# A minibinder against an Actinomadura madurae WD40 repeat protein

## The starting interface

The starting design was a 78-residue minibinder set against a WD40 repeat domain-containing protein from Actinomadura madurae, possibly just one domain of it.

Target: MGPAPPPPGRRLRGHAAEIRAIAFSPSGRRLATAGLDRTVVVWDAARRSKWAVLTGHSDVVLGLDFSRDDRTLLSSGGDQTITAWDLDLRRAAATVSALR

Starting design: MSLLEKIERKIYFKNAKEFLLELGFSEEEAEEKAKKFVPAQFEPGPPRLAYNPKTVLATDAEGNSKNIDQKTAEELLQ

Predicted starting complex, target first:
Amino acid sequence: MGPAPPPPGRRLRGHAAEIRAIAFSPSGRRLATAGLDRTVVVWDAARRSKWAVLTGHSDVVLGLDFSRDDRTLLSSGGDQTITAWDLDLRRAAATVSALR
Amino acid sequence: MSLLEKIERKIYFKNAKEFLLELGFSEEEAEEKAKKFVPAQFEPGPPRLAYNPKTVLATDAEGNSKNIDQKTAEELLQ
């Protein structure tokens, strides 16, 4: 697998605070960013535009990973939760309190 | 690492993996993802993230993750 579409050629400015996680989708069509403002922003990589803004974490978002089938984004937070986001519906599908 | 931290990491991993399995992830992918998400620390309160707050966890299209500094992260996003 070669490089997906080129990364955005300009800074992505969708967050109110510093980012702590970046993930590229396996298809290369999407990019996700997240961090201190507790939001996850999913970008259309080719258009360099917001595709979805995903909210629900109550603390910093520390990790992001796309599922191998490109249909789910997983996010982990400082609130010790993991959220699975359905990218077709652009909303949370499930959340677990991984430490509780 | 303290005993409490070892226990917390095991609980987190177990719960994360079970969650992903219930969502239909394969055993291999669920384990891979659960390992990546175990927090570096579990401290409450400020600063409750005693890891380096200037690093960014970056995951490429193949699923490989590494911590990078803010400058590198900004260059990736340009």

The binder's first two helices covered a largely nonpolar patch around target Leu74, Ile82 and Leu99, with salt bridges to target Asp65 and Arg68. Its second strand paired with the target backbone from Arg20 to Phe24. All structures and binding effects here were estimated by computation, and none was measured.

Each design was built from, and compared with, the best so far, called the parent sequence. Mutations refer to the binder, and target residues are marked as such.

## Helix and strand contacts

Design 1 carried E8K, T59V and A73I. Glu8 had rested on target Leu99, Thr59 had made backbone hydrogen bonds with target Ile22 and Phe24, and Ala73 had grazed target Ile22. Predicted binding deteriorated. The binder shifted, Val59 lost the strand pairing, and Lys8 only brushed target Leu99. The lost contacts may explain the decline.

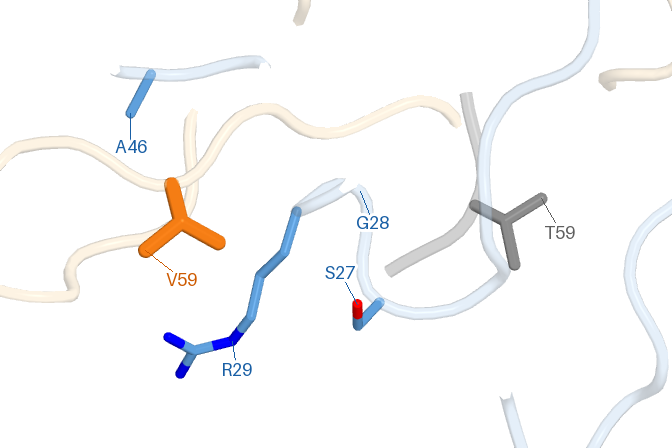
T59V near target Ser27, Gly28 and Arg29, with the old binder overlaid on the new pose, the old side chain gray, the new one orange and target residues blue. Throughout, dashed lines are the polar contacts of just the one model drawn; a bond that most other predictions lack is treated as absent in the text.

Design 2 combined E8Y, F37Y and A61L. Glu8 had met target Leu99, Phe37 had lain across target Gly63, Leu74 and Ile82, and Ala61 had touched target Pro26. The design was predicted to underperform the parent sequence by far. No reliable pose emerged, so the cause remained unclear.

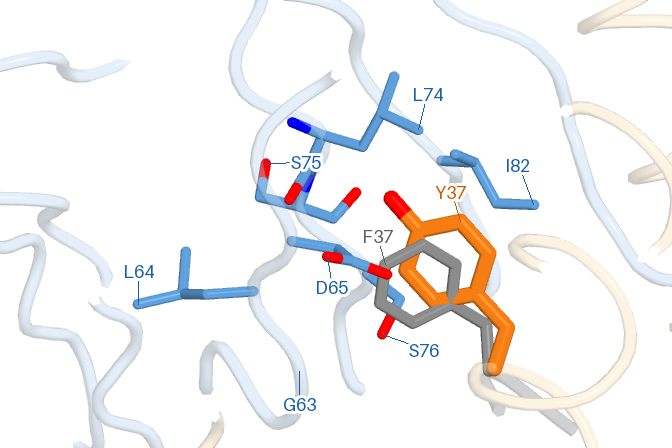
F37Y with target Gly63, Asp65, Leu74 and Ile82.

Design 3 joined Y12M and A73K to T59V. Tyr12 had contacted target Gln80, Ile82 and Ala98, Thr59 had paired with the target strand, and Ala73 had grazed it. The binder fared much worse in the prediction. It could not be placed confidently, leaving no contacts to interpret.

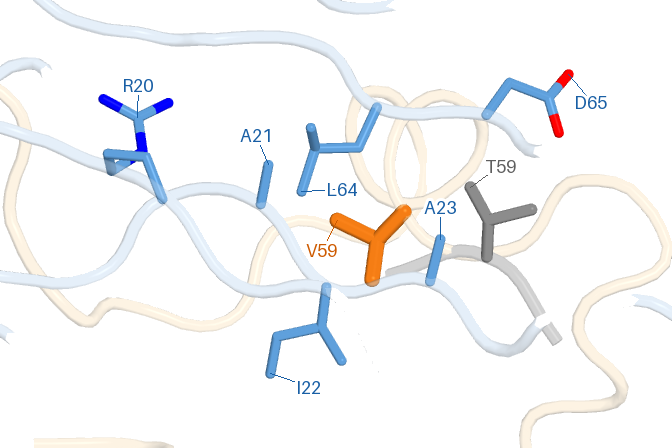
T59V with target Arg20, Ile22 and Ala23.

## The charged face of helix 2

Design 4 introduced K33M, F42M and Q78H. Lys33 had formed a salt bridge with target Asp65 and a hydrogen bond to the target Phe66 backbone. Phe42 had leaned on target Leu99, and Gln78 had skimmed target Arg11. Modelled binding deteriorated sharply. Met33 kept its packing but lost both polar bonds, Met42 hardly reached target Leu99, and His78 had no stable partner. Losing the charge pair probably contributed.

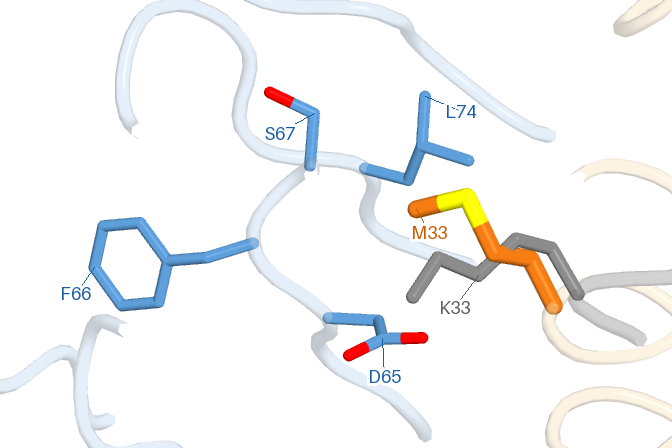
K33M with target Asp65, Phe66 and Leu74.

Design 5 carried E29R, R48K and Y51W. Glu29 had hydrogen-bonded to the target Arg68 backbone, Arg48 had lacked a steady partner, and Tyr51 had brushed target Leu62. The design was expected to bind far less well than the parent sequence. No dependable pose was found, so repulsion between Arg29 and target Arg68 remained only a possibility.

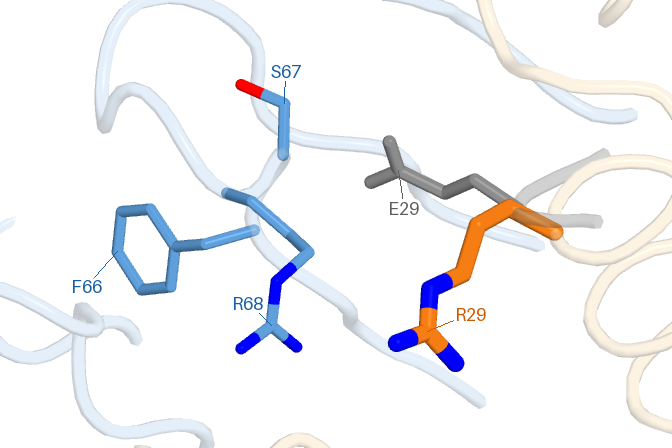
E29R with target Phe66, Ser67 and Arg68.

## The loops and helix 3

Design 6 combined T55R, A61V and E74K. Thr55 and Glu74 had lightly touched target Arg20 and Arg11 respectively, and Ala61 had met target Pro26. The binder was predicted to perform like the parent sequence, which was retained. Arg55 gained a backbone hydrogen bond to target Arg20, Val61 added target Phe24, and Lys74 lay free. The extra contacts brought no evident benefit.

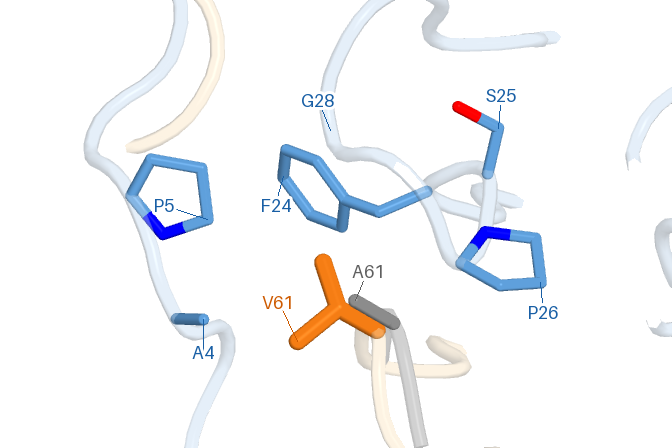
A61V with target Phe24, Ser25 and Pro26.

Design 7 took A61V with A73S and L77F. Ala61 had touched target Pro26, Ala73 had grazed target Ile22, and Leu77 had nestled among target Leu12, Ile22, Leu31 and Thr33. Computed binding deteriorated. In a shifted pose, Val61 and Ser73 lost contact and Phe77 kept only target Leu12 and Ile22. The ring may have fitted less well than leucine.

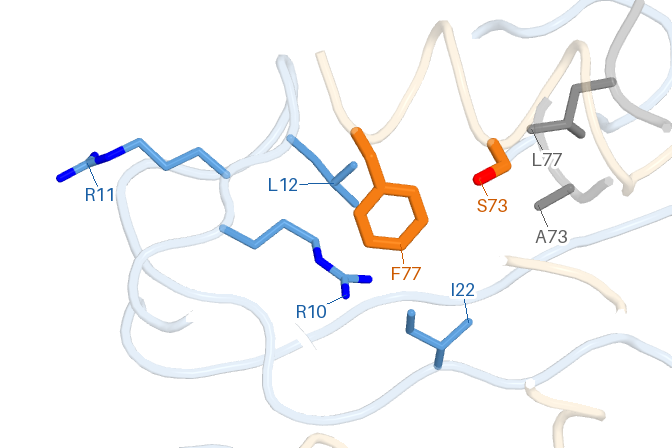
L77F and A73S near target Leu12 and Ile22, with the old binder overlaid on the new pose.

## Helix 1 and strand 2

Design 8 introduced Y12L, K54W and A61E. Tyr12 had covered target Gln80, Ile82 and Ala98, Lys54 had brushed target Arg20, and Ala61 had met target Pro26. The design underperformed the parent sequence in predicted binding. Leu12 reached target Ala98 and Leu99 but not Ile82, Trp54 found no partner, and Glu61 lay against target Phe24. Ile11 and Phe42 left target Leu99, so thinner nonpolar packing was a plausible cause.

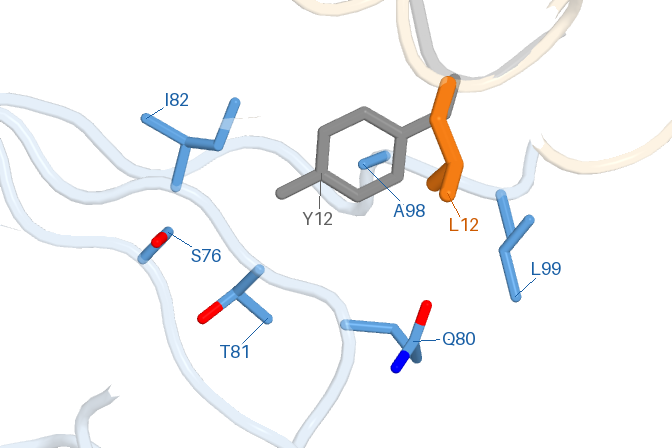
Y12L with target Gln80, Ile82, Ala98 and Leu99.

Design 9 carried Y12F, E18K and T59V. Tyr12 had contacted target Gln80, Ile82 and Ala98, Glu18 had no steady partner, and Thr59 had paired with the target strand. The binder was predicted to outperform the parent sequence and replaced it. Phe12 spanned target Ile82, Ala98 and Leu99, Lys18 stayed free, and Val59 preserved the pairing. A ring without the hydroxyl may have suited these nonpolar residues, although its effect was not isolated.

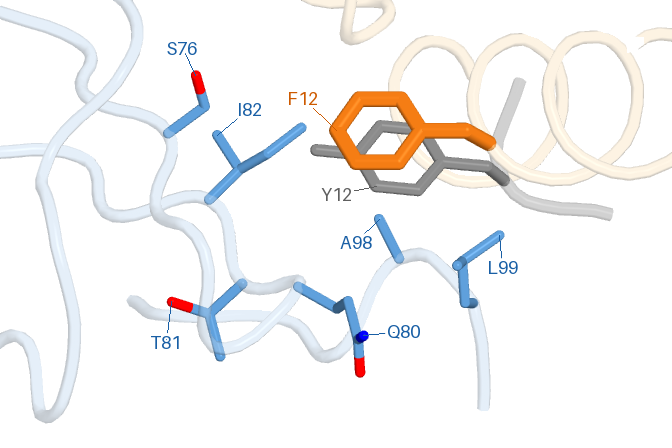
Y12F with target Ile82, Ala98 and Leu99.

Design 10 combined F12M, L49I and V56G. Phe12 had spanned those three residues, Leu49 had grazed target Asp59, and Val56 had lain along target Ile19 to Ile22. Predicted binding deteriorated greatly. The binder moved, Met12 lost target Ile82, Gly56 lost contact, and Ile49 skimmed target Ile22. As with Leu12, the missing ring may have mattered.

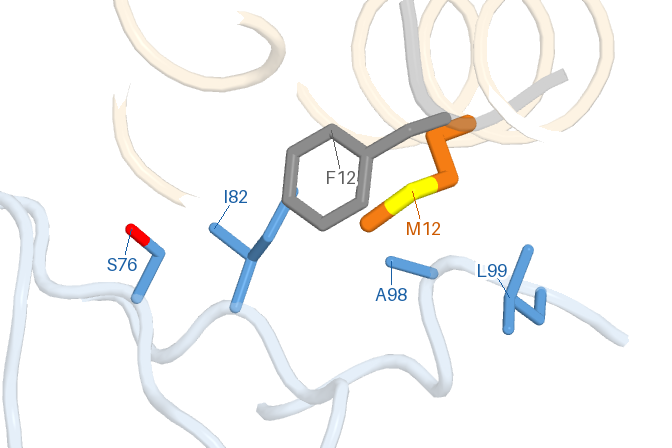
F12M with target Ile82, Ala98 and Leu99.

Design 11 introduced E28D, V56K and A73I. Glu28 had formed a salt bridge with target Arg68, Val56 had rested on the target strand, and Ala73 had brushed it. The design roughly matched the parent sequence in modelled binding and was not kept. Asp28 held the bridge, while Lys56 and Ile73 made no steady contact in the shifted pose. New hydrogen bonds from Gln41 to target Ser76 and Gly77 may have offset the losses.

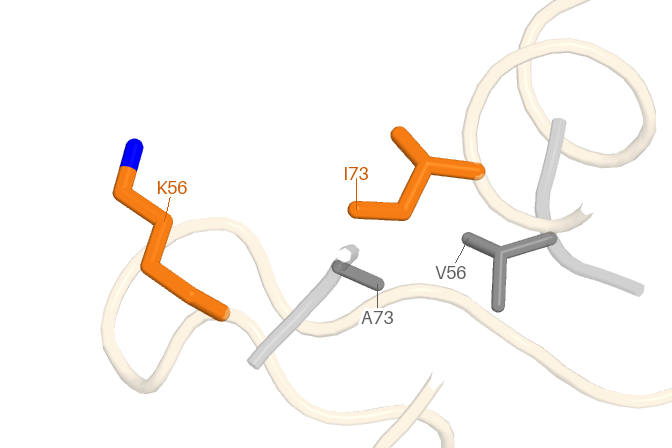
V56K and A73I, with the old binder overlaid on the new pose and no target residue close enough to draw.

Design 12 carried F19Y, E74Y and E75L. Phe19 had sat among target Ile82, Ala84, Ala94, Thr95 and Val96, and neither glutamate had a steady partner. The binder was predicted to fall far below the parent sequence. The pose moved, and Tyr19 hydrogen-bonded to the target Ala94 backbone but lost target Ala84 and Thr95. Tyr74 met target Ile19 and Ile22, while Leu75 stayed free. The new bond may not have repaid the lost packing.

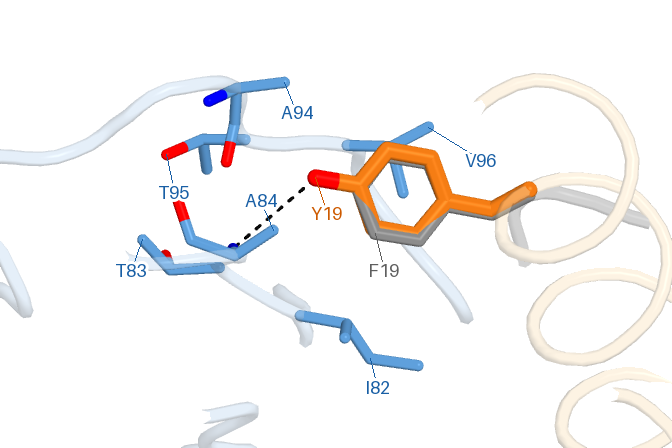
F19Y with target Ile82, Ala84, Ala94 and Val96.

Design 13 combined L49I, Y51W and V56K. Leu49 had grazed target Asp59, Tyr51 had no stable contact, and Val56 had lain along the target strand. Predicted binding was essentially unchanged, and the parent sequence stayed. The binder shifted, Ile49 and Trp51 brushed target Ile22 and Phe24 respectively, and Lys56 lay free. Gln41's hydrogen bonds reappeared, perhaps compensating again.

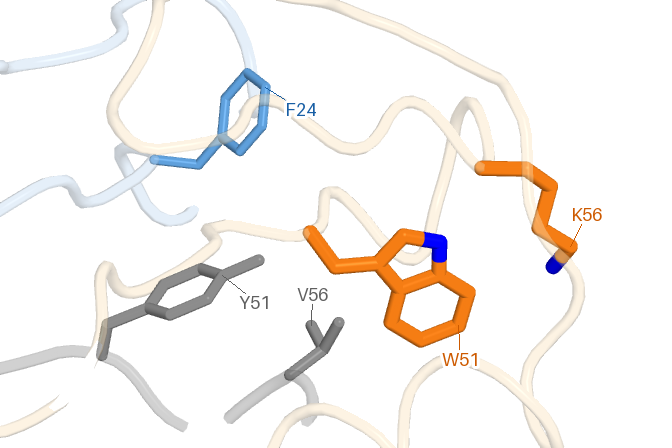
V56K and Y51W with target Phe24, the old binder overlaid on the new pose.

Design 14 introduced E28D, G45Q and V56T. Glu28 had paired with target Arg68, Gly45 had no steady contact, and Val56 had rested on target Ile19 to Ile22. The design outperformed the parent sequence in predicted binding and succeeded it. Asp28 kept the salt bridge, Gln45 grazed target Arg20, and Thr56 left the interface. In the shifted pose, Pro47 met target Ile19 and Gln41 bonded to the target Gly77 backbone. Similar changes had brought no gain before, so the contacts did not fully explain this one.

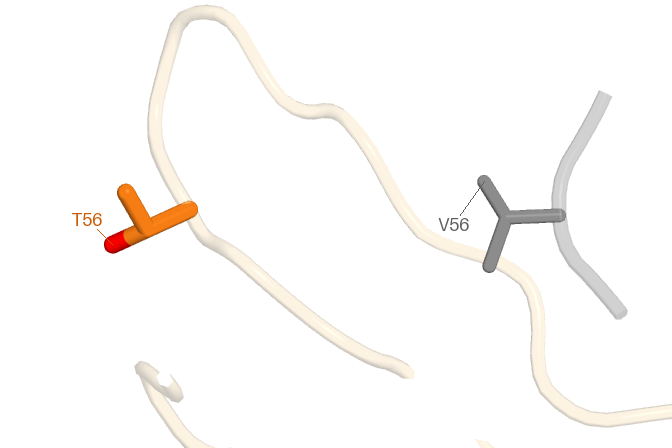
V56T, with the old binder overlaid on the new pose and no target residue within drawing range.

## The nonpolar patch

Design 15 carried F19L, L20M and F37W. Phe19 had occupied its five-residue site, Leu20 had touched target Leu74, and Phe37 had covered target Gly63 to Asp65 and Leu74 to Ser76. The binder was predicted to underperform the parent sequence. Trp37 kept those contacts and added a hydrogen bond to target Asp65, but Leu19 reached only target Leu74 and Ile82, and Met20 made only glancing contact. An underfilled site at position 19 was a likely contributor.

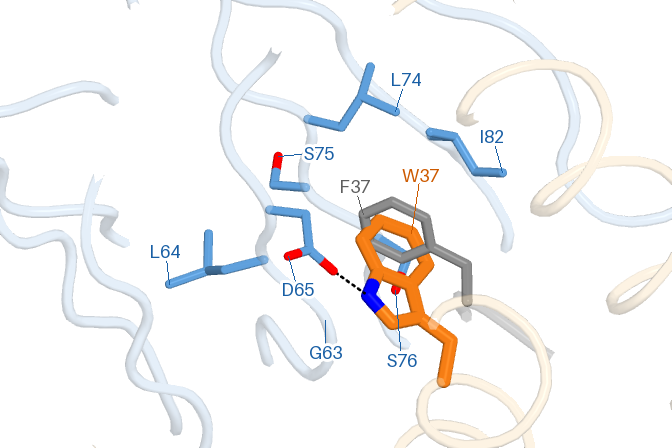
F37W with target Gly63, Asp65, Leu74 and Ser76.

Design 16 combined F19M, E29Y and N52R. Phe19 had filled the same site, Glu29 had bonded to the target Arg68 backbone, and Asn52 had rested on target Phe24. Computed binding deteriorated severely. Without a trustworthy pose, the contacts offered no explanation.

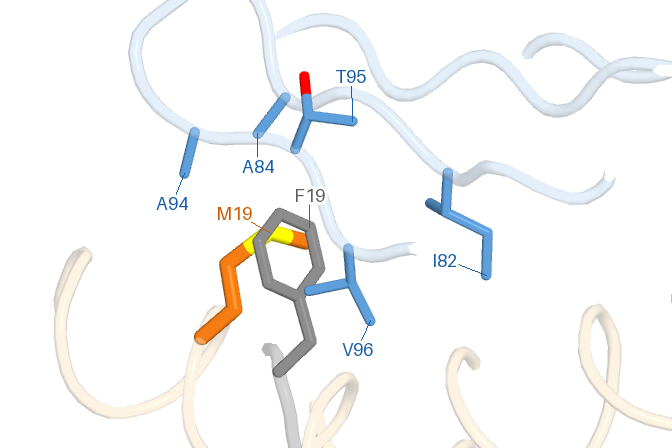
F19M with target Ile82, Ala84, Ala94 and Val96.

## The interface as a whole

Design 14 was the best overall, carrying Y12F, E18K, E28D, G45Q, V56T and T59V. It was predicted to bind far better than the starting design, with a confidently modelled interface.

Final design: MSLLEKIERKIFFKNAKKFLLELGFSEDEAEEKAKKFVPAQFEPQPPRLAYNPKTTLAVDAEGNSKNIDQKTAEELLQ

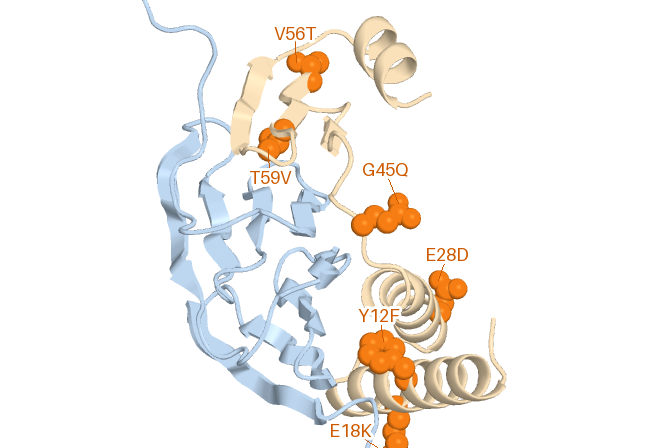
The final complex, with the target pale blue, the binder pale orange and side chains that differ from the start as orange spheres.

Mutations always came in threes, so preferences at single positions were inferences. The predictions favored phenylalanine at binder position 12 over target Ile82, Ala98 and Leu99, at 19 between target Ile82 and Val96, and at 37 over target Gly63 and Leu74. They also favored acidic residues at 28, 29 and 32 around target Arg68, and lysines at 33 and 36 beside target Asp65.

The strand region could rearrange, and Val56 was dispensable. In the final pose, binder Leu57 and Val59 supplied nonpolar packing around target Phe24 and Ile22, while Gly63 and Ser65 paired with the backbone of target Leu12 and Arg10.

The predictions argued against leucine or methionine at 12 or 19, tyrosine at 19 or 37, and removing the charge at 29 or 33. They also gave no support to trading broad packing for one extra hydrogen bond.